Client: A tyrosine, partnered by a lysine, marks the cleft of interest in cyclopentanol dehydrogenase.

The target sequence is: MKRFENKVAFITGGNSGIGKAVAVLMAREGAKIVIADLKENKETLEEVLKEGTDVRFIACDVSNHEEVEKAVNETVKAFGSLDVAVNNAGIVDASPVHEKSVEEWQKVININLSGVFYGMKYQIAQMRKQETGGAVINMGSIMSQVAEFGIASYASSKHGLVGLTKVAALENGTNNIRVNAIGPGYIETPLLMDNAAQSAEYRSYMESKHAMKRLGKPEEIAKAVLFLASEDASFCTGAYLPVDGGYLIQ

The starting minibinder, 66 residues long, is: SLGDLTPEEERALGLMPFIVNEMAGGQARSYLEADPEARQELIDKTRSEVLRHSPRIAALFDAIFR

Backbone model:
């Protein structure tokens, strides 16, 4: 049985990585897909279409609330509803707190935290108009709970979106709208696979940080997103779900 | 080997894999692919910070990105 038959999924940052894995897997289970990203990726659109459903690309910088509002409205115009929202777009930073420029701080916060807020604002407003409500999944991180050197803006944004998730879930509990966050660990990447000899020692180090002693696959994160978006998660709201191979429990 | 790292090298090895992971397959990939200048700036900043702690680990970073 396809869990997302006749559902419309709106995915920010859906062109690649975890976002693409979510798009492909949700399409495989019957969802119509909107990819909201900076630039069209024809390869990703083709992969989603191969799953036998509809896909639309909408240009959207999540740091611009007007573009987010427009993308939500275009989704409803194209497909008639917005049933699942995945706020996945994000960026990272790399400087110690005392050397971090105000501009770097602002850019990360505007995309990773404000962009999630803008997404939820317009997505939830739409879902409240729908008798069927909806589900929102915010892509957090293991850095929603812990820290790493050099990523004060990223870690702050990922801690902050857990708060946004809780408040939105609380406010919408009687509106058939669930709001949850996911905390991925470290994921296998083409860069590491294509450079296996050069990366072997460093990949072994990354793996060692997880109780499972391996990296996750993008599909493993995406499957957790599908679970939280589905009726199987009907009593899950306001949650932060680590999908991290046991990174956080140590 | 990883067992002979100094505390400073452990810090560099924490930042580098995190950034690489986010750029190459994580959430940051799509936005950074769409903005090559921002992508290069992140690479340069990460390398500079890693180098501050360990020339050896910076060389590993360079083997992947340069």
């Amino acid at each position: 049985m396809k869990r997302f038959e006749n559902k419309v999924a709106f995915i920010t940052g859906g062109n690649s990585g975890i976002g693409k894995a979510v798009a492909v897997l949700m399409a495989r289970e019957g969802a119509k897909i909107v990819i909201a990203d900076l630039k069209e990726n024809k390869e990703t659109l083709e992969e989603v279409l191969k799953e036998g459903t509809d896909v639309r690309f909408i240009a959207c910088d999540v740091s611009n609330h007007e573009e987010v509002e427009k993308a939500v409205n275009e989704t409803v115009k194209a497909f008639g509803s917005l049933d699942v929202a995945v706020n996945n777009a994000g960026i990272v930073d790399a400087s110690p707190v005392h050397e971090k420029s105000v501009e770097e701080w602002q850019k990360v916060i505007n995309i990773n935290l404000s962009g999630v807020f803008y997404g939820m604002k317009y997505q939830i407003a739409q879902m409240r108009k729908q008798e069927t409500g909806g589900a929102v999944i915010n892509m957090g991180s293991i850095m929603s709970q812990v820290a790493e050197f050099g990523i004060a803006s990223y870690a702050s944004s990922k801690h902050g979106l857990v708060g946004l998730t809780k408040v939105a879930a609380l406010e919408n509990g009687t509106n058939n709208i669930r709001v949850n966050a996911i905390g991925p660990g470290y994921i296998e990447t083409p860069l590491l696979m294509d450079n296996a000899a050069q990366s072997a020692e460093y990949r072994s180090y990354m793996e060692s940080k997880h109780a499972m002693k391996r990296l996750g696959k993008p599909e493993e994160i995406a499957k957790a997103v599908l679970f939280l978006a589905s009726e199987d998660a009907s009593f899950c709201t306001g949650a932060y779900l680590p999908v991290d191979g046991g990174y956080l429990i140590q | 080997s990883l067992g002979d790292l100094t505390p400073e090298e452990e810090r560099a090895l924490g930042l580098m894999p995190f950034i690489v992971n986010e750029m190459a397959g994580g959430q940051a990939r799509s936005y950074l692919e769409a903005d090559p200048e921002a992508r290069q700036e992140l690479i340069d900043k990460t390398r500079s910070e890693v180098l501050r702690h360990s020339p050896r680990i910076a060389a590993l970073f360079d083997a992947i990105f340069r």

How do they fit together?

Consultant: The binder's first helix lies against the target's Tyr154 and Tyr186, the following loop reaches target Lys158, and the other helices extend the interface. All structures and binding effects here are computed predictions, not laboratory measurements. Each candidate changes the binder and is compared with the baseline, the best design so far.

Client: What does Gly25Phe do?

Consultant: It is predicted to be harmless, and the baseline stays. The glycine, in the first helix, only grazes target Gly17, Ile18 and Thr189. The ring rests against target Gly17, Thr189, Pro190 and Pro218, while binder Ala24 loses target Leu191. There appears to be room here, but no net reward for filling it.

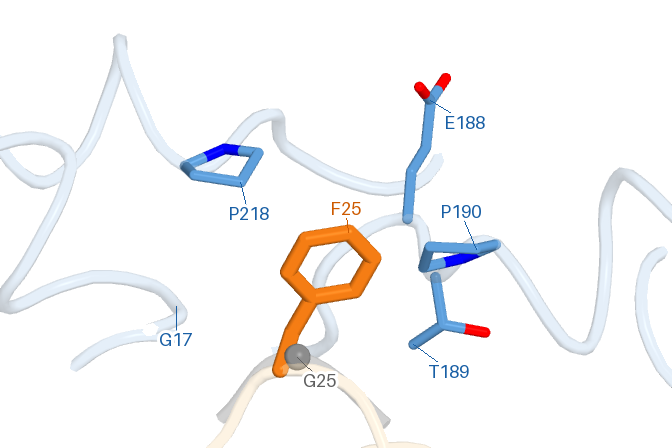
Gly25Phe near target Gly17, Thr189, Pro190 and Pro218, with the old side chain gray, the new one orange and target residues blue. Only one of the repeated predictions is pictured each time, with dashes for its possible hydrogen bonds; the text follows the consensus of the predictions, so the two can differ.

Client: And Phe18Asn/Ser30Asn/Ala63Tyr?

Consultant: That candidate is predicted to bind more weakly and is dropped. In the baseline, binder Phe18 nestles among target Met143, Ile151, Tyr154 and Tyr186, binder Ser30 hydrogen-bonds to target Asp37, and binder Ala63 touches target Gln198. The new residues cannot be placed reliably, so blaming an emptied hydrophobic pocket is only a guess.

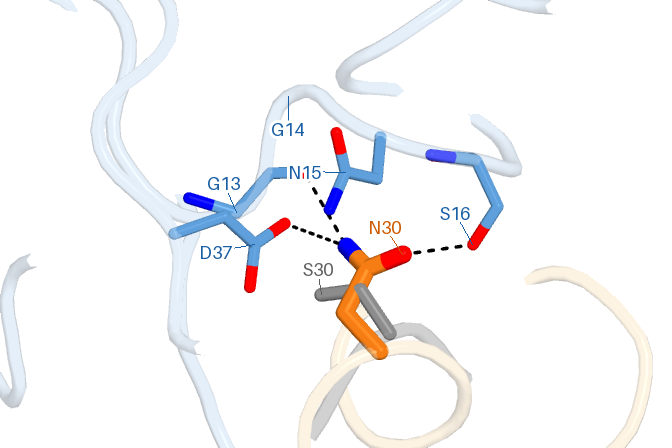
Ser30Asn near target Gly13, Ser16 and Asp37.

Client: What about Leu2Tyr?

Consultant: It is predicted to leave binding about the same and is not kept. This residue in the opening loop trades target Glu201 for Tyr205 and Ser208, while binder Arg56 forms a salt bridge with that glutamate. The two arrangements seem equivalent.

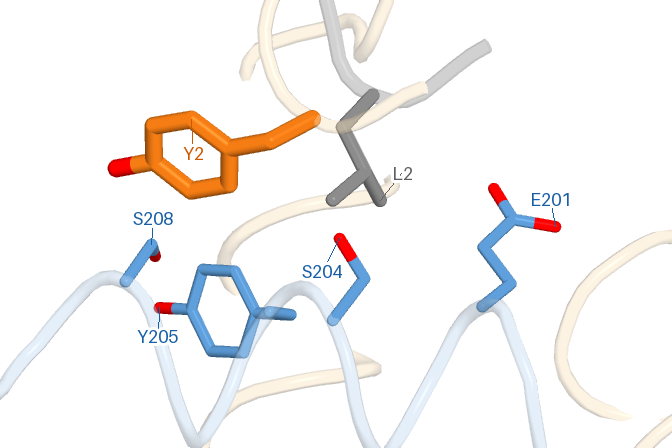
Leu2Tyr near target Glu201, Tyr205 and Ser208.

Client: How does Leu2Ser/Gly25Ala/Lys45Arg fare?

Consultant: The set is predicted to be neutral, so the starting design remains the baseline. The serine has no lasting contact, the alanine adds a backbone hydrogen bond to target Ile18, and the arginine preserves the lysine's salt bridge with target Glu104 while touching Ala94. Small gains and losses may cancel.

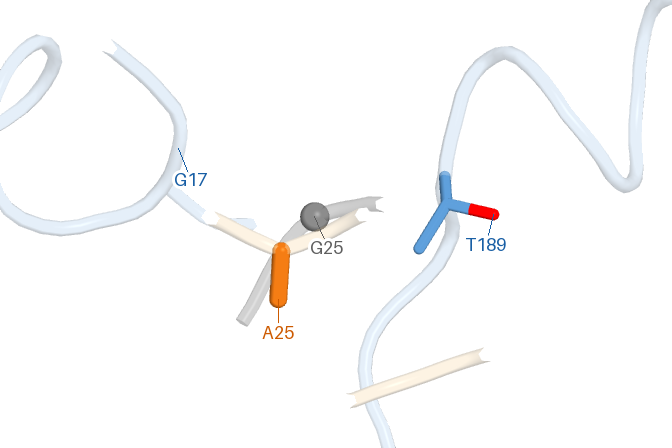
Gly25Ala near target Gly17 and Thr189.

Client: What happens with Gly14Ser/Pro17Ser?

Consultant: This pair is predicted to bind far more tightly and becomes the baseline. Where glycine only brushes the surface, binder Ser14 hydrogen-bonds to target Glu148. Binder Ser17 retains the proline's contacts with target Tyr205 and Met206. A hydroxyl suits the carboxylate, and replacing glycine and proline may also steady the first helix, but neither change can be credited alone.

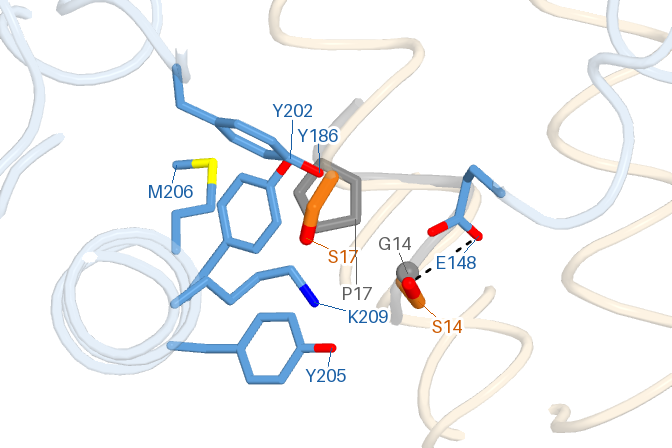
Gly14Ser/Pro17Ser near target Glu148, Tyr202, Tyr205 and Met206.

Client: And Leu15Phe?

Consultant: It is predicted to strengthen binding and is carried forward. This first-helix position keeps its backbone hydrogen bond to target Glu148, and the ring now lies against target Ala94, Phe149 and Gly150. A broad aromatic face probably covers that patch better than leucine. Nearby, binder Phe18 gains contact with target Ile142 and a backbone hydrogen bond to target Tyr186.

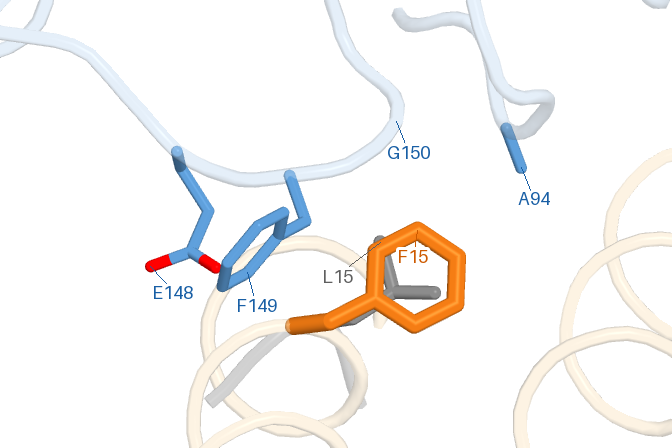
Leu15Phe near target Ala94, Glu148, Phe149 and Gly150.

Client: What of Phe18Trp/Gln27Leu/Arg29Asp?

Consultant: It is predicted to bind far more weakly and is set aside. Tryptophan occupies the phenylalanine's pocket but loses the backbone bond to target Tyr186. In the loop, leucine cannot reproduce glutamine's hydrogen bonds to target Lys158 and the backbone of Asn88 and Met139. The aspartate has little of arginine's contact with target Ser16. Lost polar pairing is a plausible cause, though the effects cannot be separated.

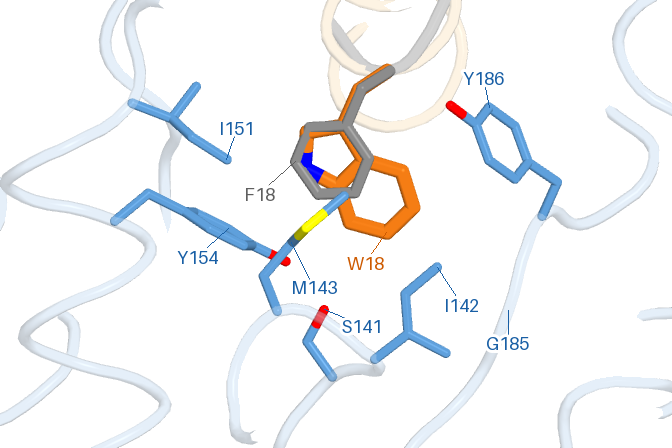
Phe18Trp near target Ile142, Met143, Ile151, Tyr154 and Tyr186.

Client: How about Ser14Thr/Phe15Val?

Consultant: The pair is predicted to be very harmful, so the baseline holds. Threonine exchanges serine's hydrogen bonds to target Glu148 and Lys209 for one to target Tyr205. Valine still touches target Phe149 but loses Ala94, Gly150 and the backbone bond to Glu148. Both new side chains branch close to the backbone, which may also suit the helix poorly.

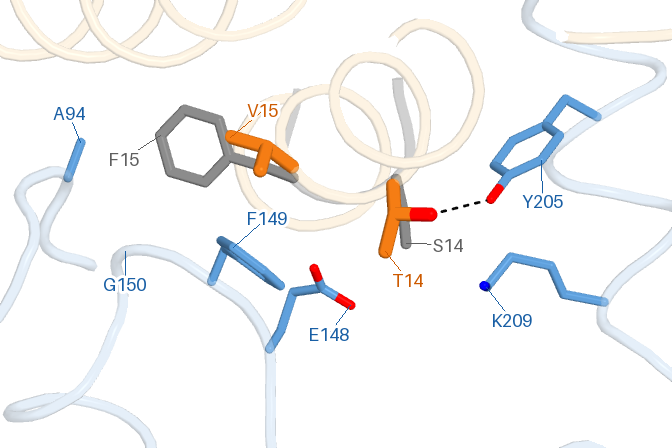
Ser14Thr/Phe15Val near target Glu148, Phe149, Tyr205 and Lys209.

Client: And Ser17Val/Phe18Arg?

Consultant: This is predicted to weaken binding greatly and is discarded. Valine keeps the serine's neighbours and adds target Met206. Arginine reaches target Glu148 but gives up Ile142, Tyr154 and the backbone bond to Tyr186. A charge in a largely hydrophobic pocket is the likelier problem, although valine may contribute.

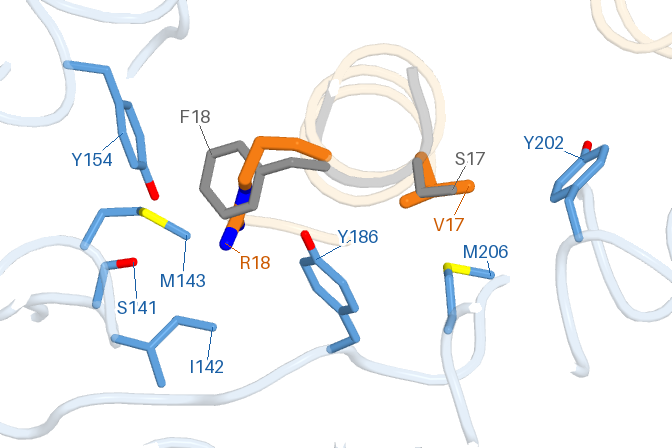
Ser17Val/Phe18Arg near target Ile142, Tyr154, Tyr186 and Met206.

Client: What does Gly25Asn/Gln27Glu give?

Consultant: It is predicted to bind more weakly and is not adopted. Asparagine adds hydrogen bonds to the backbone of target Ile187 and Glu188. Glutamate forms a salt bridge with target Lys158 and a hydrogen bond to Tyr154, but lacks glutamine's bonds to the target backbone. Binder Glu22 already bonds to that tyrosine, so the two acids may repel each other. Binder Tyr31 also loses its bonds to the backbone of target Cys60 and Val62.

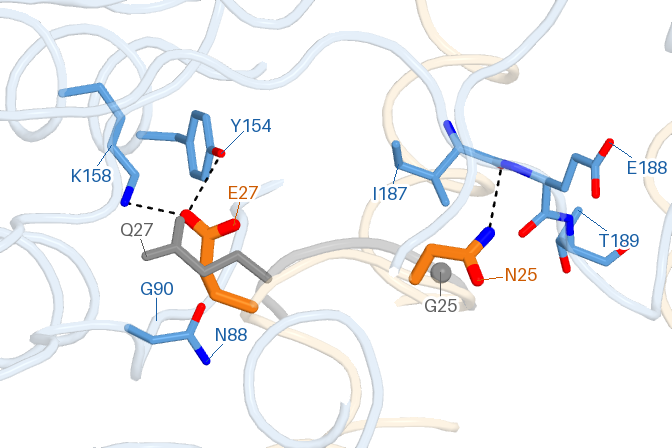
Gly25Asn/Gln27Glu near target Tyr154, Lys158, Ile187 and Glu188.

Client: What about Gly25Gln/Ser30Leu?

Consultant: Binding is predicted to be much weaker, and the baseline stands. Glutamine leans on target Ile187, which glycine only skims. In the second helix, leucine touches target Asn15 and Asp37 but forfeits the hydrogen bonds to Asp37 and Ser16. Since binder position 25 tolerates a ring in the starting design, I suspect the greasy side chain beside an aspartate, though nothing isolates it.

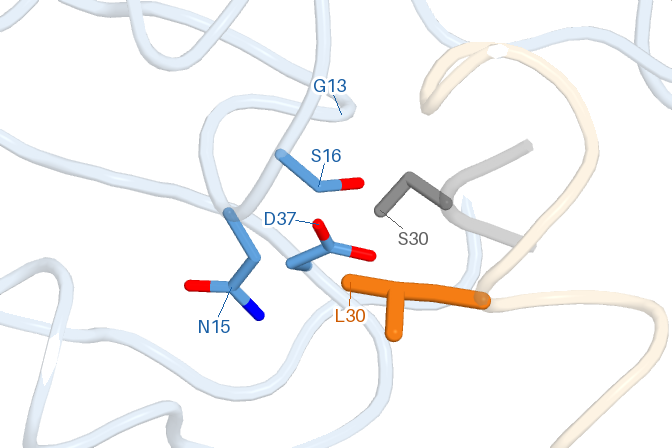
Ser30Leu near target Gly13, Asn15, Ser16 and Asp37.

Client: And Phe18Val/Leu42Met?

Consultant: That candidate is predicted to bind far more weakly and is dropped. In the third helix, methionine meets target Val92 and Asp93 just as leucine does. The new valine stays in the pocket but loses target Ile142 and the backbone bond to Tyr186, suggesting that it is too small to stand in for the ring.

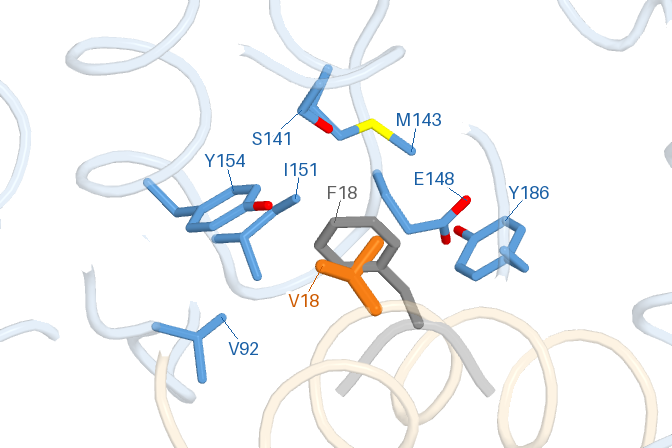
Phe18Val near target Met143, Ile151, Tyr154 and Tyr186.

Client: How does Gln27Glu/Ala28His do?

Consultant: It is predicted to be harmful and is not kept. Glutamate again pairs with target Lys158 and Tyr154. Histidine leaves alanine's contact with target Ile91 and hydrogen-bonds to Lys158 and the backbone of Asn88 and Gly90. These new bonds do not explain the decline; crowding, or the nearby charge of binder Glu22, might.

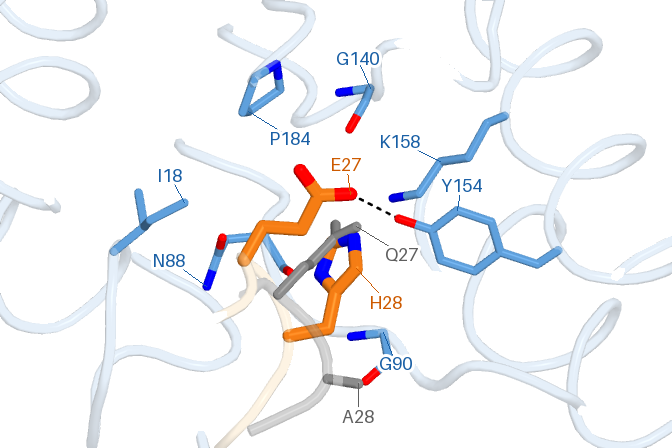
Gln27Glu/Ala28His near target Asn88, Gly90, Tyr154 and Lys158.

Client: What happens with Phe18Arg/Glu49Lys?

Consultant: The pair is predicted to weaken binding sharply, leaving the baseline in place. In the third helix, lysine turns a like-charge encounter with target Glu99 into a salt bridge, and arginine forms another with target Glu148. However, the ring's contacts with target Ile142 and Met143 vanish, as do binder Ser14's hydrogen bonds to target Glu148 and Lys209. The salt bridges apparently cannot pay for disturbing this region.

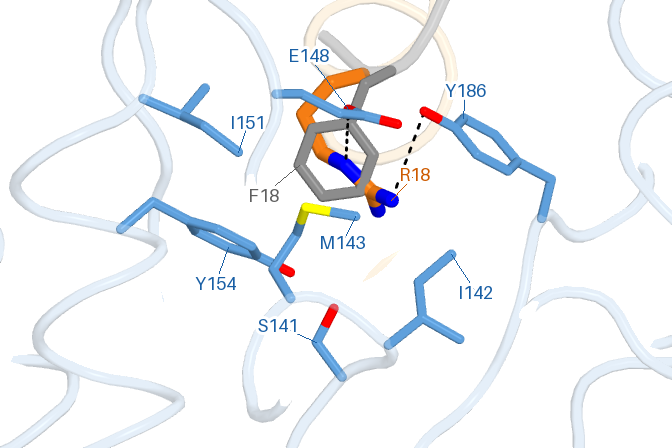
Phe18Arg near target Ile142, Met143, Glu148 and Tyr186.

Client: And Glu22Val/Gln27Glu/Leu32Phe?

Consultant: This candidate is predicted to bind more tightly and becomes the baseline. Valine keeps contact with target Val92 and Tyr154 but surrenders the hydrogen bond to that tyrosine. Binder Glu27 takes it over and forms a salt bridge with target Lys158. Binder Phe32 reaches target Ile91, whereas leucine has no stable partner.

Both weaker candidates with Gln27Glu retain binder Glu22, so the site may prefer a single acid, though the new ring could also account for the gain. Binder Tyr31 again loses its bonds to the target backbone, which suggests they are dispensable.

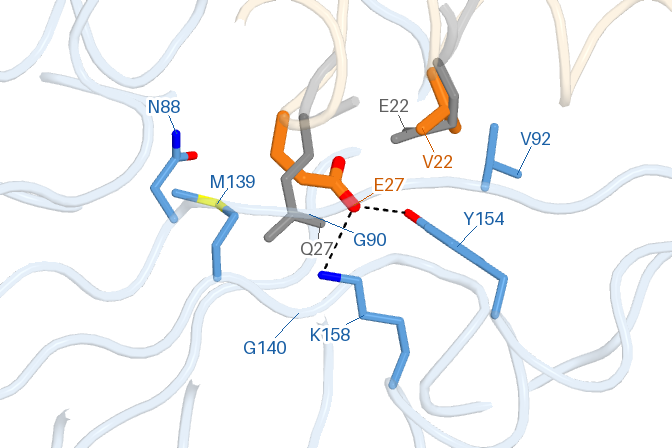
Glu22Val/Gln27Glu near target Val92, Met139, Tyr154 and Lys158.

Client: Which design is best overall?

Consultant: That one, which carries Gly14Ser/Leu15Phe/Pro17Ser/Glu22Val/Gln27Glu/Leu32Phe. It is predicted to bind far more tightly than the start, with a confidently modelled interface.

Its sequence is: SLGDLTPEEERALSFMSFIVNVMAGGEARSYFEADPEARQELIDKTRSEVLRHSPRIAALFDAIFR

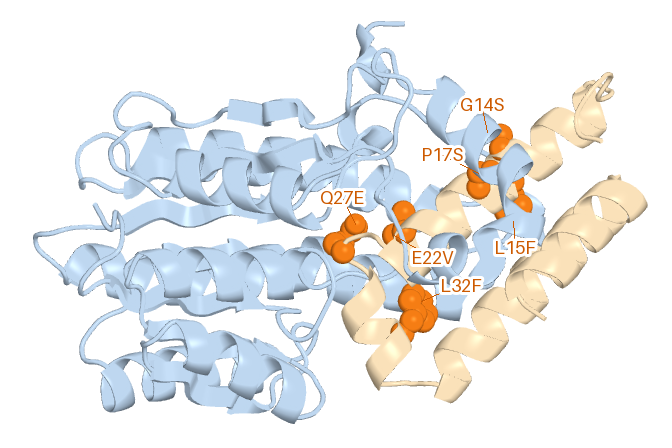
The whole final complex, with the target pale blue, the binder pale orange and side chains that differ from the start as orange spheres.

Client: So what does this target want from a binder?

Consultant: The predictions favor an interface built around the first helix. Binder Phe18 fills the pocket formed by target Ile142, Met143, Ile151, Tyr154 and Tyr186. Binder Phe15 covers the patch around target Phe149, the only gain traced to a single change. Serines at binder positions 14 and 17 are favored together, the first bonding to target Glu148 and Lys209, the second fitting among the target's tyrosines.

Further along the binder, they favor glutamate at 27, facing target Tyr154 and Lys158, when accompanied by valine at 22 and phenylalanine at 32. Position 30 appears to need a small hydrogen-bond donor for target Asp37, while positions 2 and 25 tolerate some substitutions without benefit.

They argue against replacing binder Phe18, since every candidate with a smaller, larger, polar or charged residue there fares worse. They also discourage threonine at 14 with valine at 15, leucine at 27 or 30, and acids at both 22 and 27. Each of these cautions is inferred from combined changes.